Tuning a nanobody against a clostridial DUF1893 domain

The chemical problem at this site is covering a mixed surface. The target, a DUF1893 domain-containing protein from Clostridia, presents helices with tyrosines, valines and a methionine among amides and charged side chains. A binder has to bury the greasy parts while leaving the polar groups with partners or access to water.

Target sequence: MNKQLTDLEIAKDLLYQENLTICIVKNGSVIHKSNQKGIYPMYEAITEKYQQLGGASVADRVIGRAAAMLNVYANTQDVFSEIVSKSAETILHNNEINLSYNQSVPYIKNRSQDDLCPIEKISSKVADTDYVILMSKIKEFLISVKILQEN

Starting nanobody (VHH): QVQLQESGGGLVQPGGSLTLSCAASGYTLSNYNDGWFRQAPGKENEGVAAILTNGGRRTYADSVKGRFTISRDNAKDTVYLRMNSLKPEDTAIYYCASYKWDKPLNTFIQYWGQGTQVTVSS

This is the structural model for those sequences.
Amino acid sequence: MNKQLTDLEIAKDLLYQENLTICIVKNGSVIHKSNQKGIYPMYEAITEKYQQLGGASVADRVIGRAAAMLNVYANTQDVFSEIVSKSAETILHNNEINLSYNQSVPYIKNRSQDDLCPIEKISSKVADTDYVILMSKIKEFLISVKILQEN
Amino acid sequence: QVQLQESGGGLVQPGGSLTLSCAASGYTLSNYNDGWFRQAPGKENEGVAAILTNGGRRTYADSVKGRFTISRDNAKDTVYLRMNSLKPEDTAIYYCASYKWDKPLNTFIQYWGQGTQVTVSS
Repeated sequence: MNKQLTDLEIAKDLLYQENLTICIVKNGSVIHKSNQKGIYPMYEAITEKYQQLGGASVADRVIGRAAAMLNVYANTQDVFSEIVSKSAETILHNNEINLSYNQSVPYIKNRSQDDLCPIEKISSKVADTDYVILMSKIKEFLISVKILQEN
Repeated sequence: QVQLQESGGGLVQPGGSLTLSCAASGYTLSNYNDGWFRQAPGKENEGVAAILTNGGRRTYADSVKGRFTISRDNAKDTVYLRMNSLKPEDTAIYYCASYKWDKPLNTFIQYWGQGTQVTVSS
């Protein structure tokens, strides 16, 4: 018997069909999608759509510690990633967010594979429940790399 | 006029319990994320527990999980932190805070209490 696709199945299908980096689905509808790399798409989902994110399903190609903390902050329900870091896996598990993934790694590295991803470095210094501090540091980073504009 | 006021701090022996209260006025507490934070001497402020508006999810720092419980009474606009099995390392000033992302200002609106001292003496 075939059933309706779950929100997570829809999010995963769209992730690949549309070559996205993230897709967020709730009640059968896409509430957020992006093909931008890094933490910005999840940050944007929170700053624009926080109240809609609770109970949503997220397909996100790479989830490190910061993205995991933001999923907890948003109270998402089901998460898929191609790559998840060990600390992200622990954070999602400890907060009862259902996680599936292709690969677990010790930590998220930069594109050159010779150092930690900048956001992984930032989040390693932020406690698990310090969402205001995390968001502020992400904002500072995004300004520093010219994704956001300083006022 | 927005205000947050903590109460319930004090001196307690190791293994003891305390309940902190945080009374809010001038806004609707349930429209904000609410949290408890603490600062020990010579250390940075750290988050202890939070109740998030999105689904009412409660989160805890690993160091207090299983010992501390956050709760909220919306009729009284009050957030509580019940602290059991207290240890000397829990000694700190405890602050409550409410926070909500403000899209026009592109930052958090944050309201902070003045803090209440918790001392766990050996």

Numbering runs sequentially along each chain, with no antibody scheme. The structures and binding effects described here all come from prediction, and none is measured. Each design is built on and compared with the best one so far, which I call the baseline. Swaps always refer to the binder.

Design 1. By the model's reckoning, the T59S+N106G variant is a stronger binder than the starting nanobody. In CDR2, S59 keeps the hydrogen bond that threonine makes to target Y131. In CDR3, position 106 bonds to target K139 through its own backbone, so glycine can do the same job. Elsewhere, binder N54 gains a hydrogen bond to target Y50 and stops packing against target N75. Glycine may let the loop settle more comfortably, but this pair cannot tell us which swap helps. Both enter the baseline.

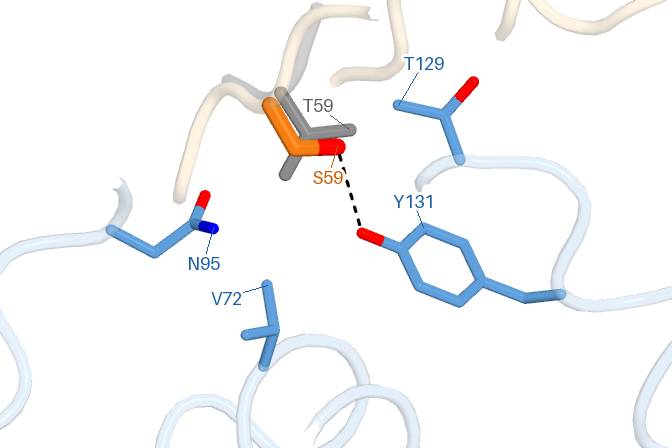
T59S beside target V72, N95, T129 and Y131, with the old side chain gray, the new one orange and target residues blue. These views use one predicted model apiece and draw its polar contacts as dashes; a bond that most other predictions lack is treated as absent in the text.

Design 2. Following Y99F, the nanobody is predicted to bind the target more strongly. This CDR3 residue rests against target V132 both before and after the swap, so the gain does not come from a new contact. Valine offers a hydroxyl nothing to bond with, and my inference is that a plain ring is cheaper to bury there. F99 is carried forward.

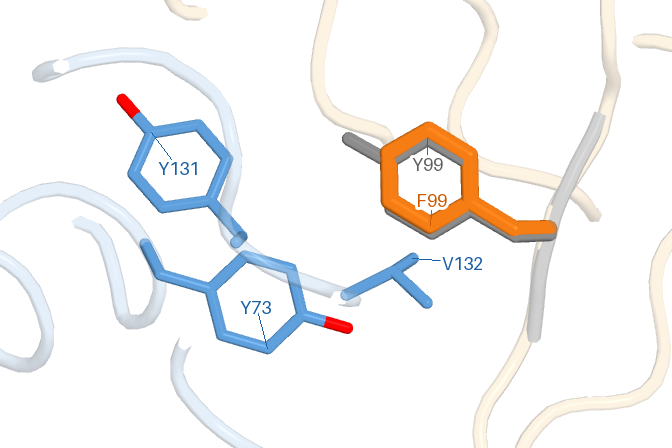
Y99F with target Y73, Y131 and V132.

Design 3. Introduced into the binder, A50Y+F108T gives a computed affinity that is severely compromised. In CDR2, A50 only grazes target Y131, whereas the new tyrosine packs against target T129 and Y131 and hydrogen-bonds to the T129 backbone. Binder N33 also picks up packing with the target's own Y50. In CDR3, however, F108 spans target Y73, V132 and M135, and threonine reaches only V132. Uncovering that hydrophobic patch is a plausible cost, although strain from the added tyrosine could contribute. Extra contacts do not guarantee a better design, and neither swap is kept.

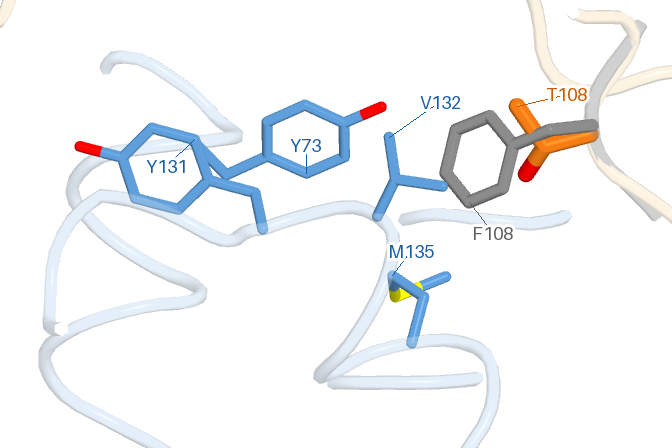
F108T with target Y73, Y131, V132 and M135.

Design 4. On this prediction, F99V+K103H would make binding much weaker. The model cannot place the variant on the target with confidence, so there are no new contacts to interpret. In the baseline, F99 lies against target V132, while K103, also in CDR3, packs against target E48 and forms a salt bridge with it. Valine has less reach than phenylalanine, and histidine is shorter than lysine and mostly uncharged at neutral pH. Either change could be responsible, and both are discarded.

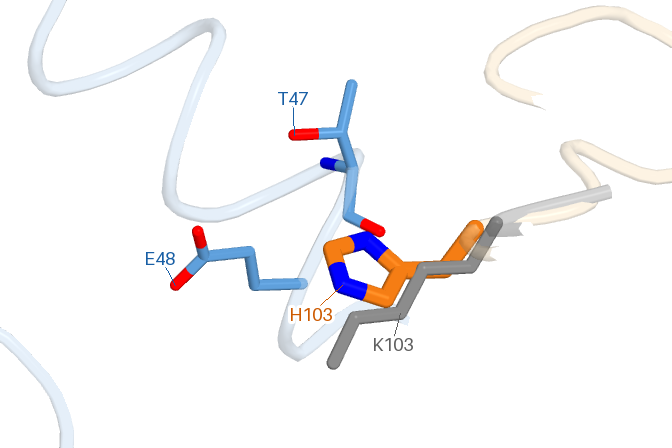
K103H with target T47 and E48.

Design 5. The model rates the S59T variant a stronger binder than the baseline. This restores the original CDR2 residue, yet serine's hydrogen bond to target Y131 gives way to only glancing contact with target V72, N95, T129 and Y131. The contacts do not explain the gain, though threonine's branched side chain may steady the strand. The result also hints that N106G was the useful half of design 1, with the caveat that position 99 has changed since. T59 stays in.

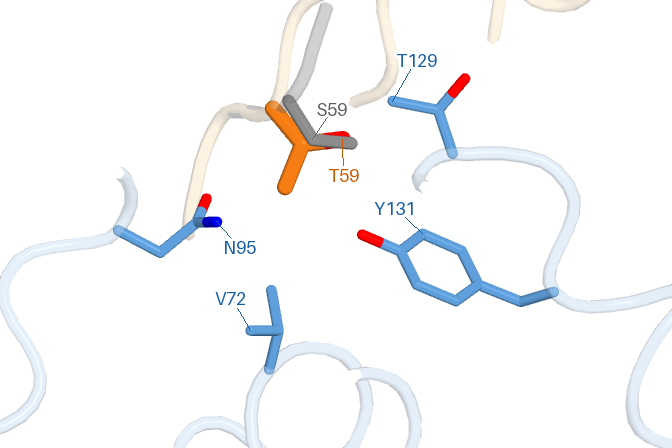
S59T with target V72, N95, T129 and Y131.

Design 6. Following R58Q, the nanobody is expected to bind about as strongly as before. Neither arginine nor glutamine at this CDR2 position makes lasting contact with the target, which would explain why removing the charge matters little. Binder L52 loses its packing against target Y131 at no apparent cost. The baseline keeps R58.

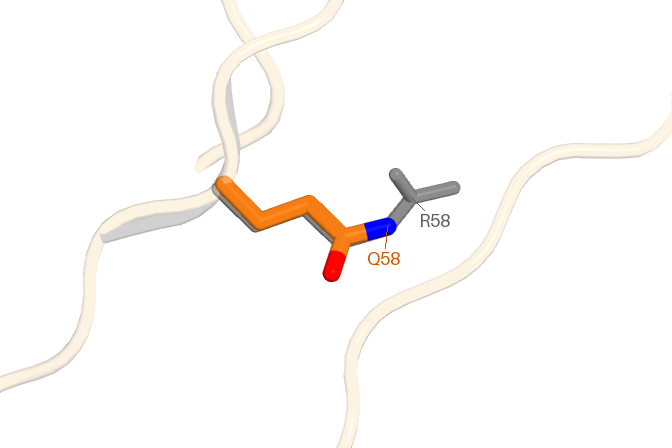
R58Q, with no target residue near enough to draw.

Design 7. Introducing G55L+Q110E leaves the predicted affinity badly compromised. Binder G55 in CDR2 just brushes target N75, and leucine instead packs against target G54. Position 110 in CDR3 only skims target V132, whether it is glutamine or glutamate. Binder L52 again lets go of target Y131, but that was harmless in design 6. Lost backbone freedom or the added negative charge might matter, but the contacts give no clear reason for so large a drop. The pair is dropped.

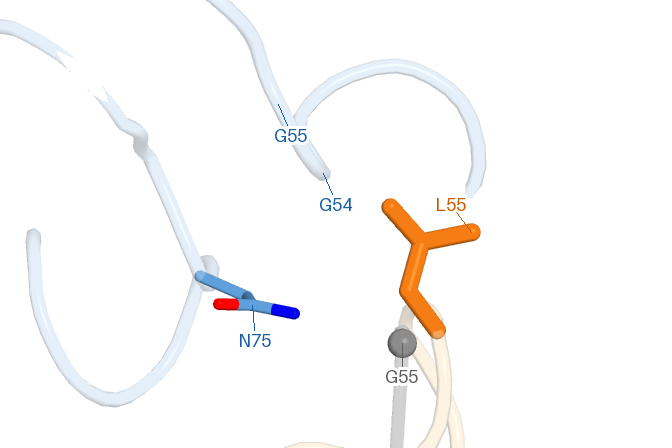
G55L with target G54, G55 and N75.

Design 8. In the model, T53I+P104A would make binding stronger. T53 in CDR2 hardly reaches target Y50 and Q51, while isoleucine packs against both. It keeps threonine's branched shape and offers more hydrocarbon to the tyrosine ring and the glutamine's methylenes. Position 104 in CDR3 has no consistent target contact as either proline or alanine, and binder R57 gives up a hydrogen bond to the backbone of target V72. The new packing is the most visible explanation, but removing a proline could also relax CDR3, so the credit stays with the pair. Both join the baseline.

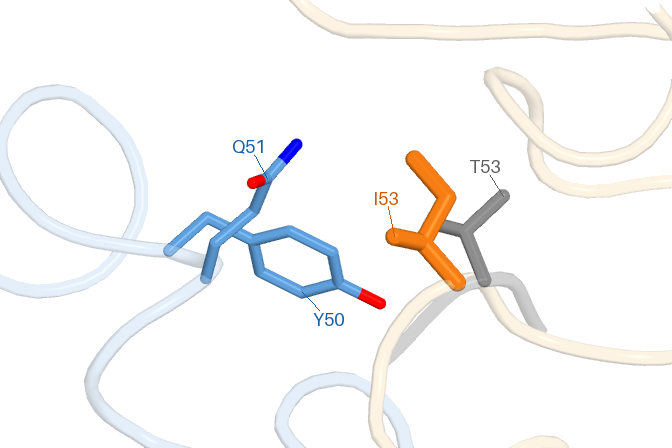
T53I with target Y50 and Q51.

Design 9. By the model's reckoning, the K100L variant is roughly as good a binder as the baseline. K100 in CDR3 has no stable partner on the target, and leucine adds packing against target Y50. Binder N33, I53 and N54 already engage that tyrosine, so there may be little left to gain from covering it further. K100 remains.

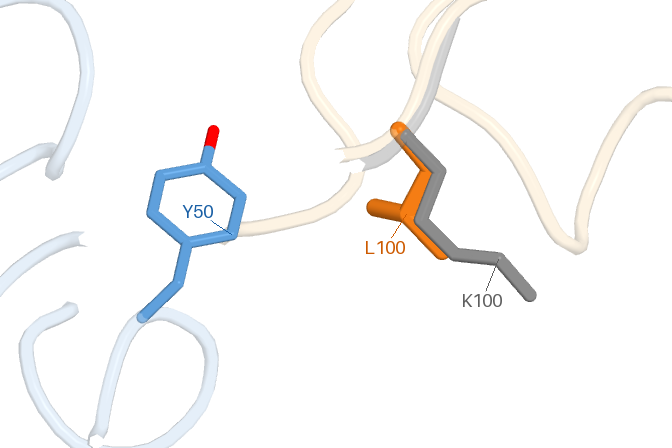
K100L with target Y50.

Design 10. With G55L alone, the modelled binding is about as strong as before. Leucine again replaces a faint contact with target N75 by packing against target G54. Binder R57 regains its hydrogen bond to the target V72 backbone, while framework G47 loses its backbone bond to target D130. These small changes may cancel. Leucine is tolerated on this baseline, which argues against a strict need for glycine, but it is not adopted.

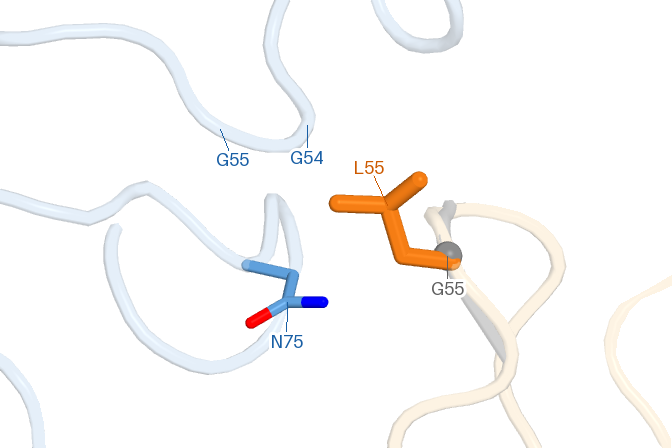
G55L as a single swap, with target G54, G55 and N75.

Design 11. Introduced together, T59G+F108E gives a predicted affinity that is heavily compromised. No reliable bound arrangement emerges, so I can only reason from the baseline. Glycine removes T59's light contacts with target V72, N95, T129 and Y131 and may loosen CDR2. Glutamate puts a charge where F108 covers target Y73, V132 and M135, and such a patch would do little to repay the cost of stripping water from a carboxylate. This echoes design 3, although F108 is not changed alone in either case. Neither swap is retained.

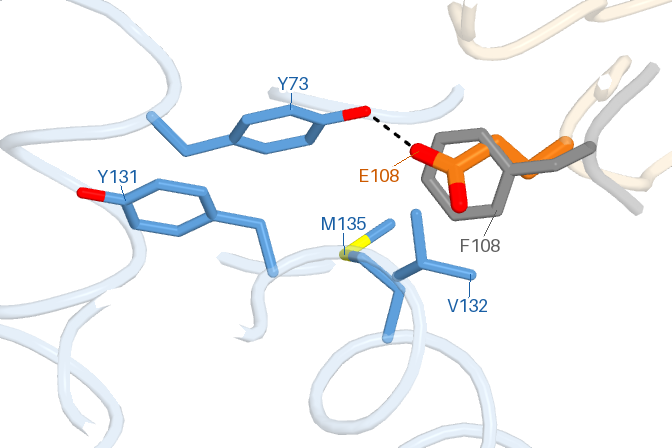
F108E with target Y73, Y131, V132 and M135.

Design 12. On this prediction, R57Y would make binding far weaker. R57 in CDR2 lies along target V72, N75 and I97 and hydrogen-bonds to N75 and the N95 backbone. Tyrosine keeps the N95 backbone bond and packs against N75 and N95, but loses the V72 and I97 packing and the bond to N75. Binder I53 also slips off target Q51. This single swap pins the loss on position 57, probably because a rigid ring cannot match arginine's flexible stem and hydrogen-bonding tip. R57 stays.

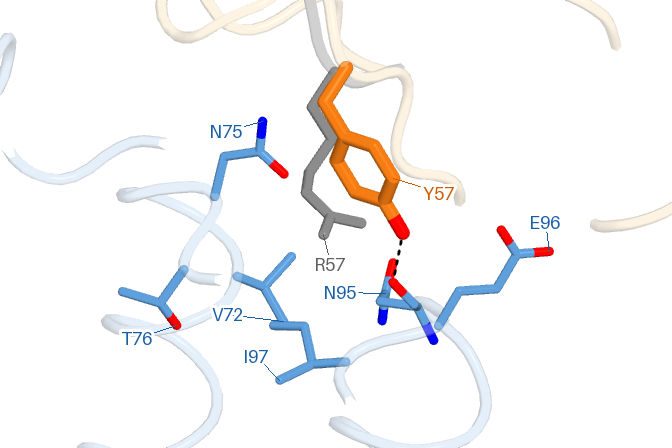
R57Y with target V72, N75, T76, N95, E96 and I97.

Design 13. The G55L+R58Q variant is computed to be about as good a binder as the baseline. L55 once more trades a slight touch on target N75 for packing against target G54, and position 58 still has no steady partner. Each CDR2 swap made little difference separately, and combining them reveals no hidden benefit. The baseline is unchanged.

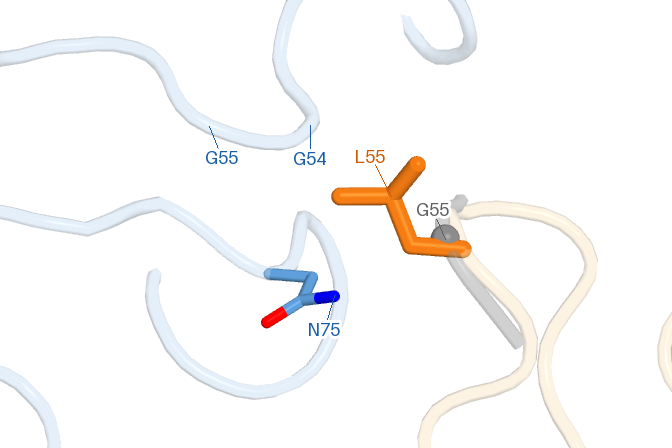
G55L, from the G55L+R58Q design, with target G54, G55 and N75.

Design 14. Following Q110E alone, the nanobody binds about as strongly as before in the model. Glutamate, like glutamine, only skims target V132, so its charge can presumably stay in water. Both halves of design 7 are therefore tolerated singly. That drop may depend on the combination, or on the earlier baseline without T53I+P104A, and these designs cannot separate the two. Q110 is kept.

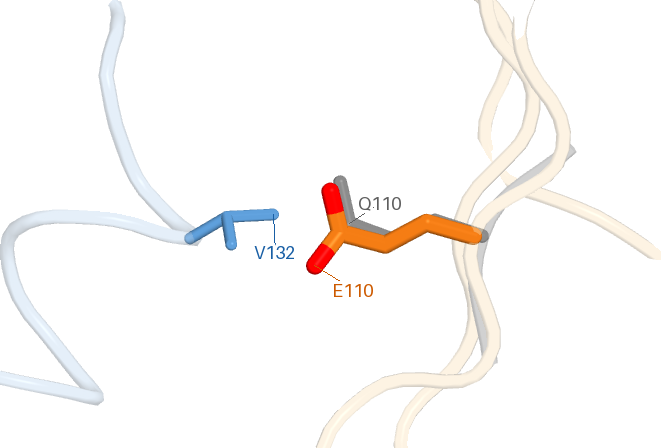
Q110E with target V132.

Design 15. With N31D+D34N introduced, the predicted affinity is essentially conserved. Neither CDR1 position holds a steady contact with the target before or after. The pair moves a negative charge along the loop without changing the net charge, and the target seems indifferent. These swaps are not carried forward.

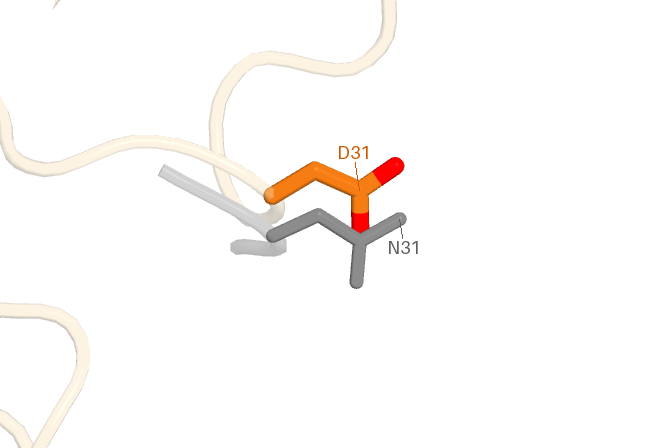
N31D, with no target residue close enough to show.

The best overall is design 8, which differs from the start by T53I+Y99F+P104A+N106G, with position 59 back at threonine. Its predicted binding is far stronger than the starting nanobody's, and its interface is modelled with confidence.

Final sequence: QVQLQESGGGLVQPGGSLTLSCAASGYTLSNYNDGWFRQAPGKENEGVAAILINGGRRTYADSVKGRFTISRDNAKDTVYLRMNSLKPEDTAIYYCASFKWDKALGTFIQYWGQGTQVTVSS

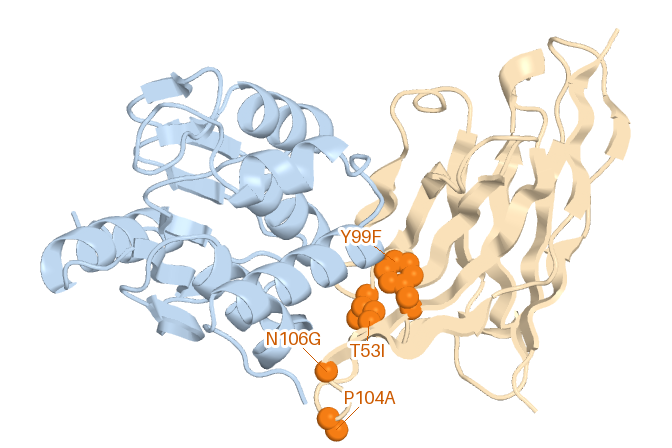
The whole final complex, with the target pale blue, the binder pale orange and side chains that differ from the start as orange spheres.

So what does this target want? The predictions favor aromatic cover from CDR3, with F108 over target Y73, V132 and M135, F99 in preference to tyrosine against V132, and the untested W101 on target Y43, T47 and M135. In CDR2 they favor arginine at 57 for its mix of packing and hydrogen bonds, and threonine over serine at 59. The best design also sets hydrophobic I53 against target Y50 and Q51 and carries small residues at 104 and 106, though each of these arrived in a paired swap.

Polar contacts complete the modelled interface: binder N33 with target Y50 and Y73, binder N54 with the target backbone at Y50 and A74, and binder K103 with target E48. Framework G47 bonds to target T129 and D130, and framework K65 to the N94 backbone. The swaps tried at binder positions 31, 34, 55, 58, 100 and 110 bring no predicted gain. The clearest thing to avoid is tyrosine at 57. On the less direct evidence of pairs, the predictions also discourage a small polar or charged residue at 108, shrinking F99 while removing the K103 charge, and combining G55L with Q110E.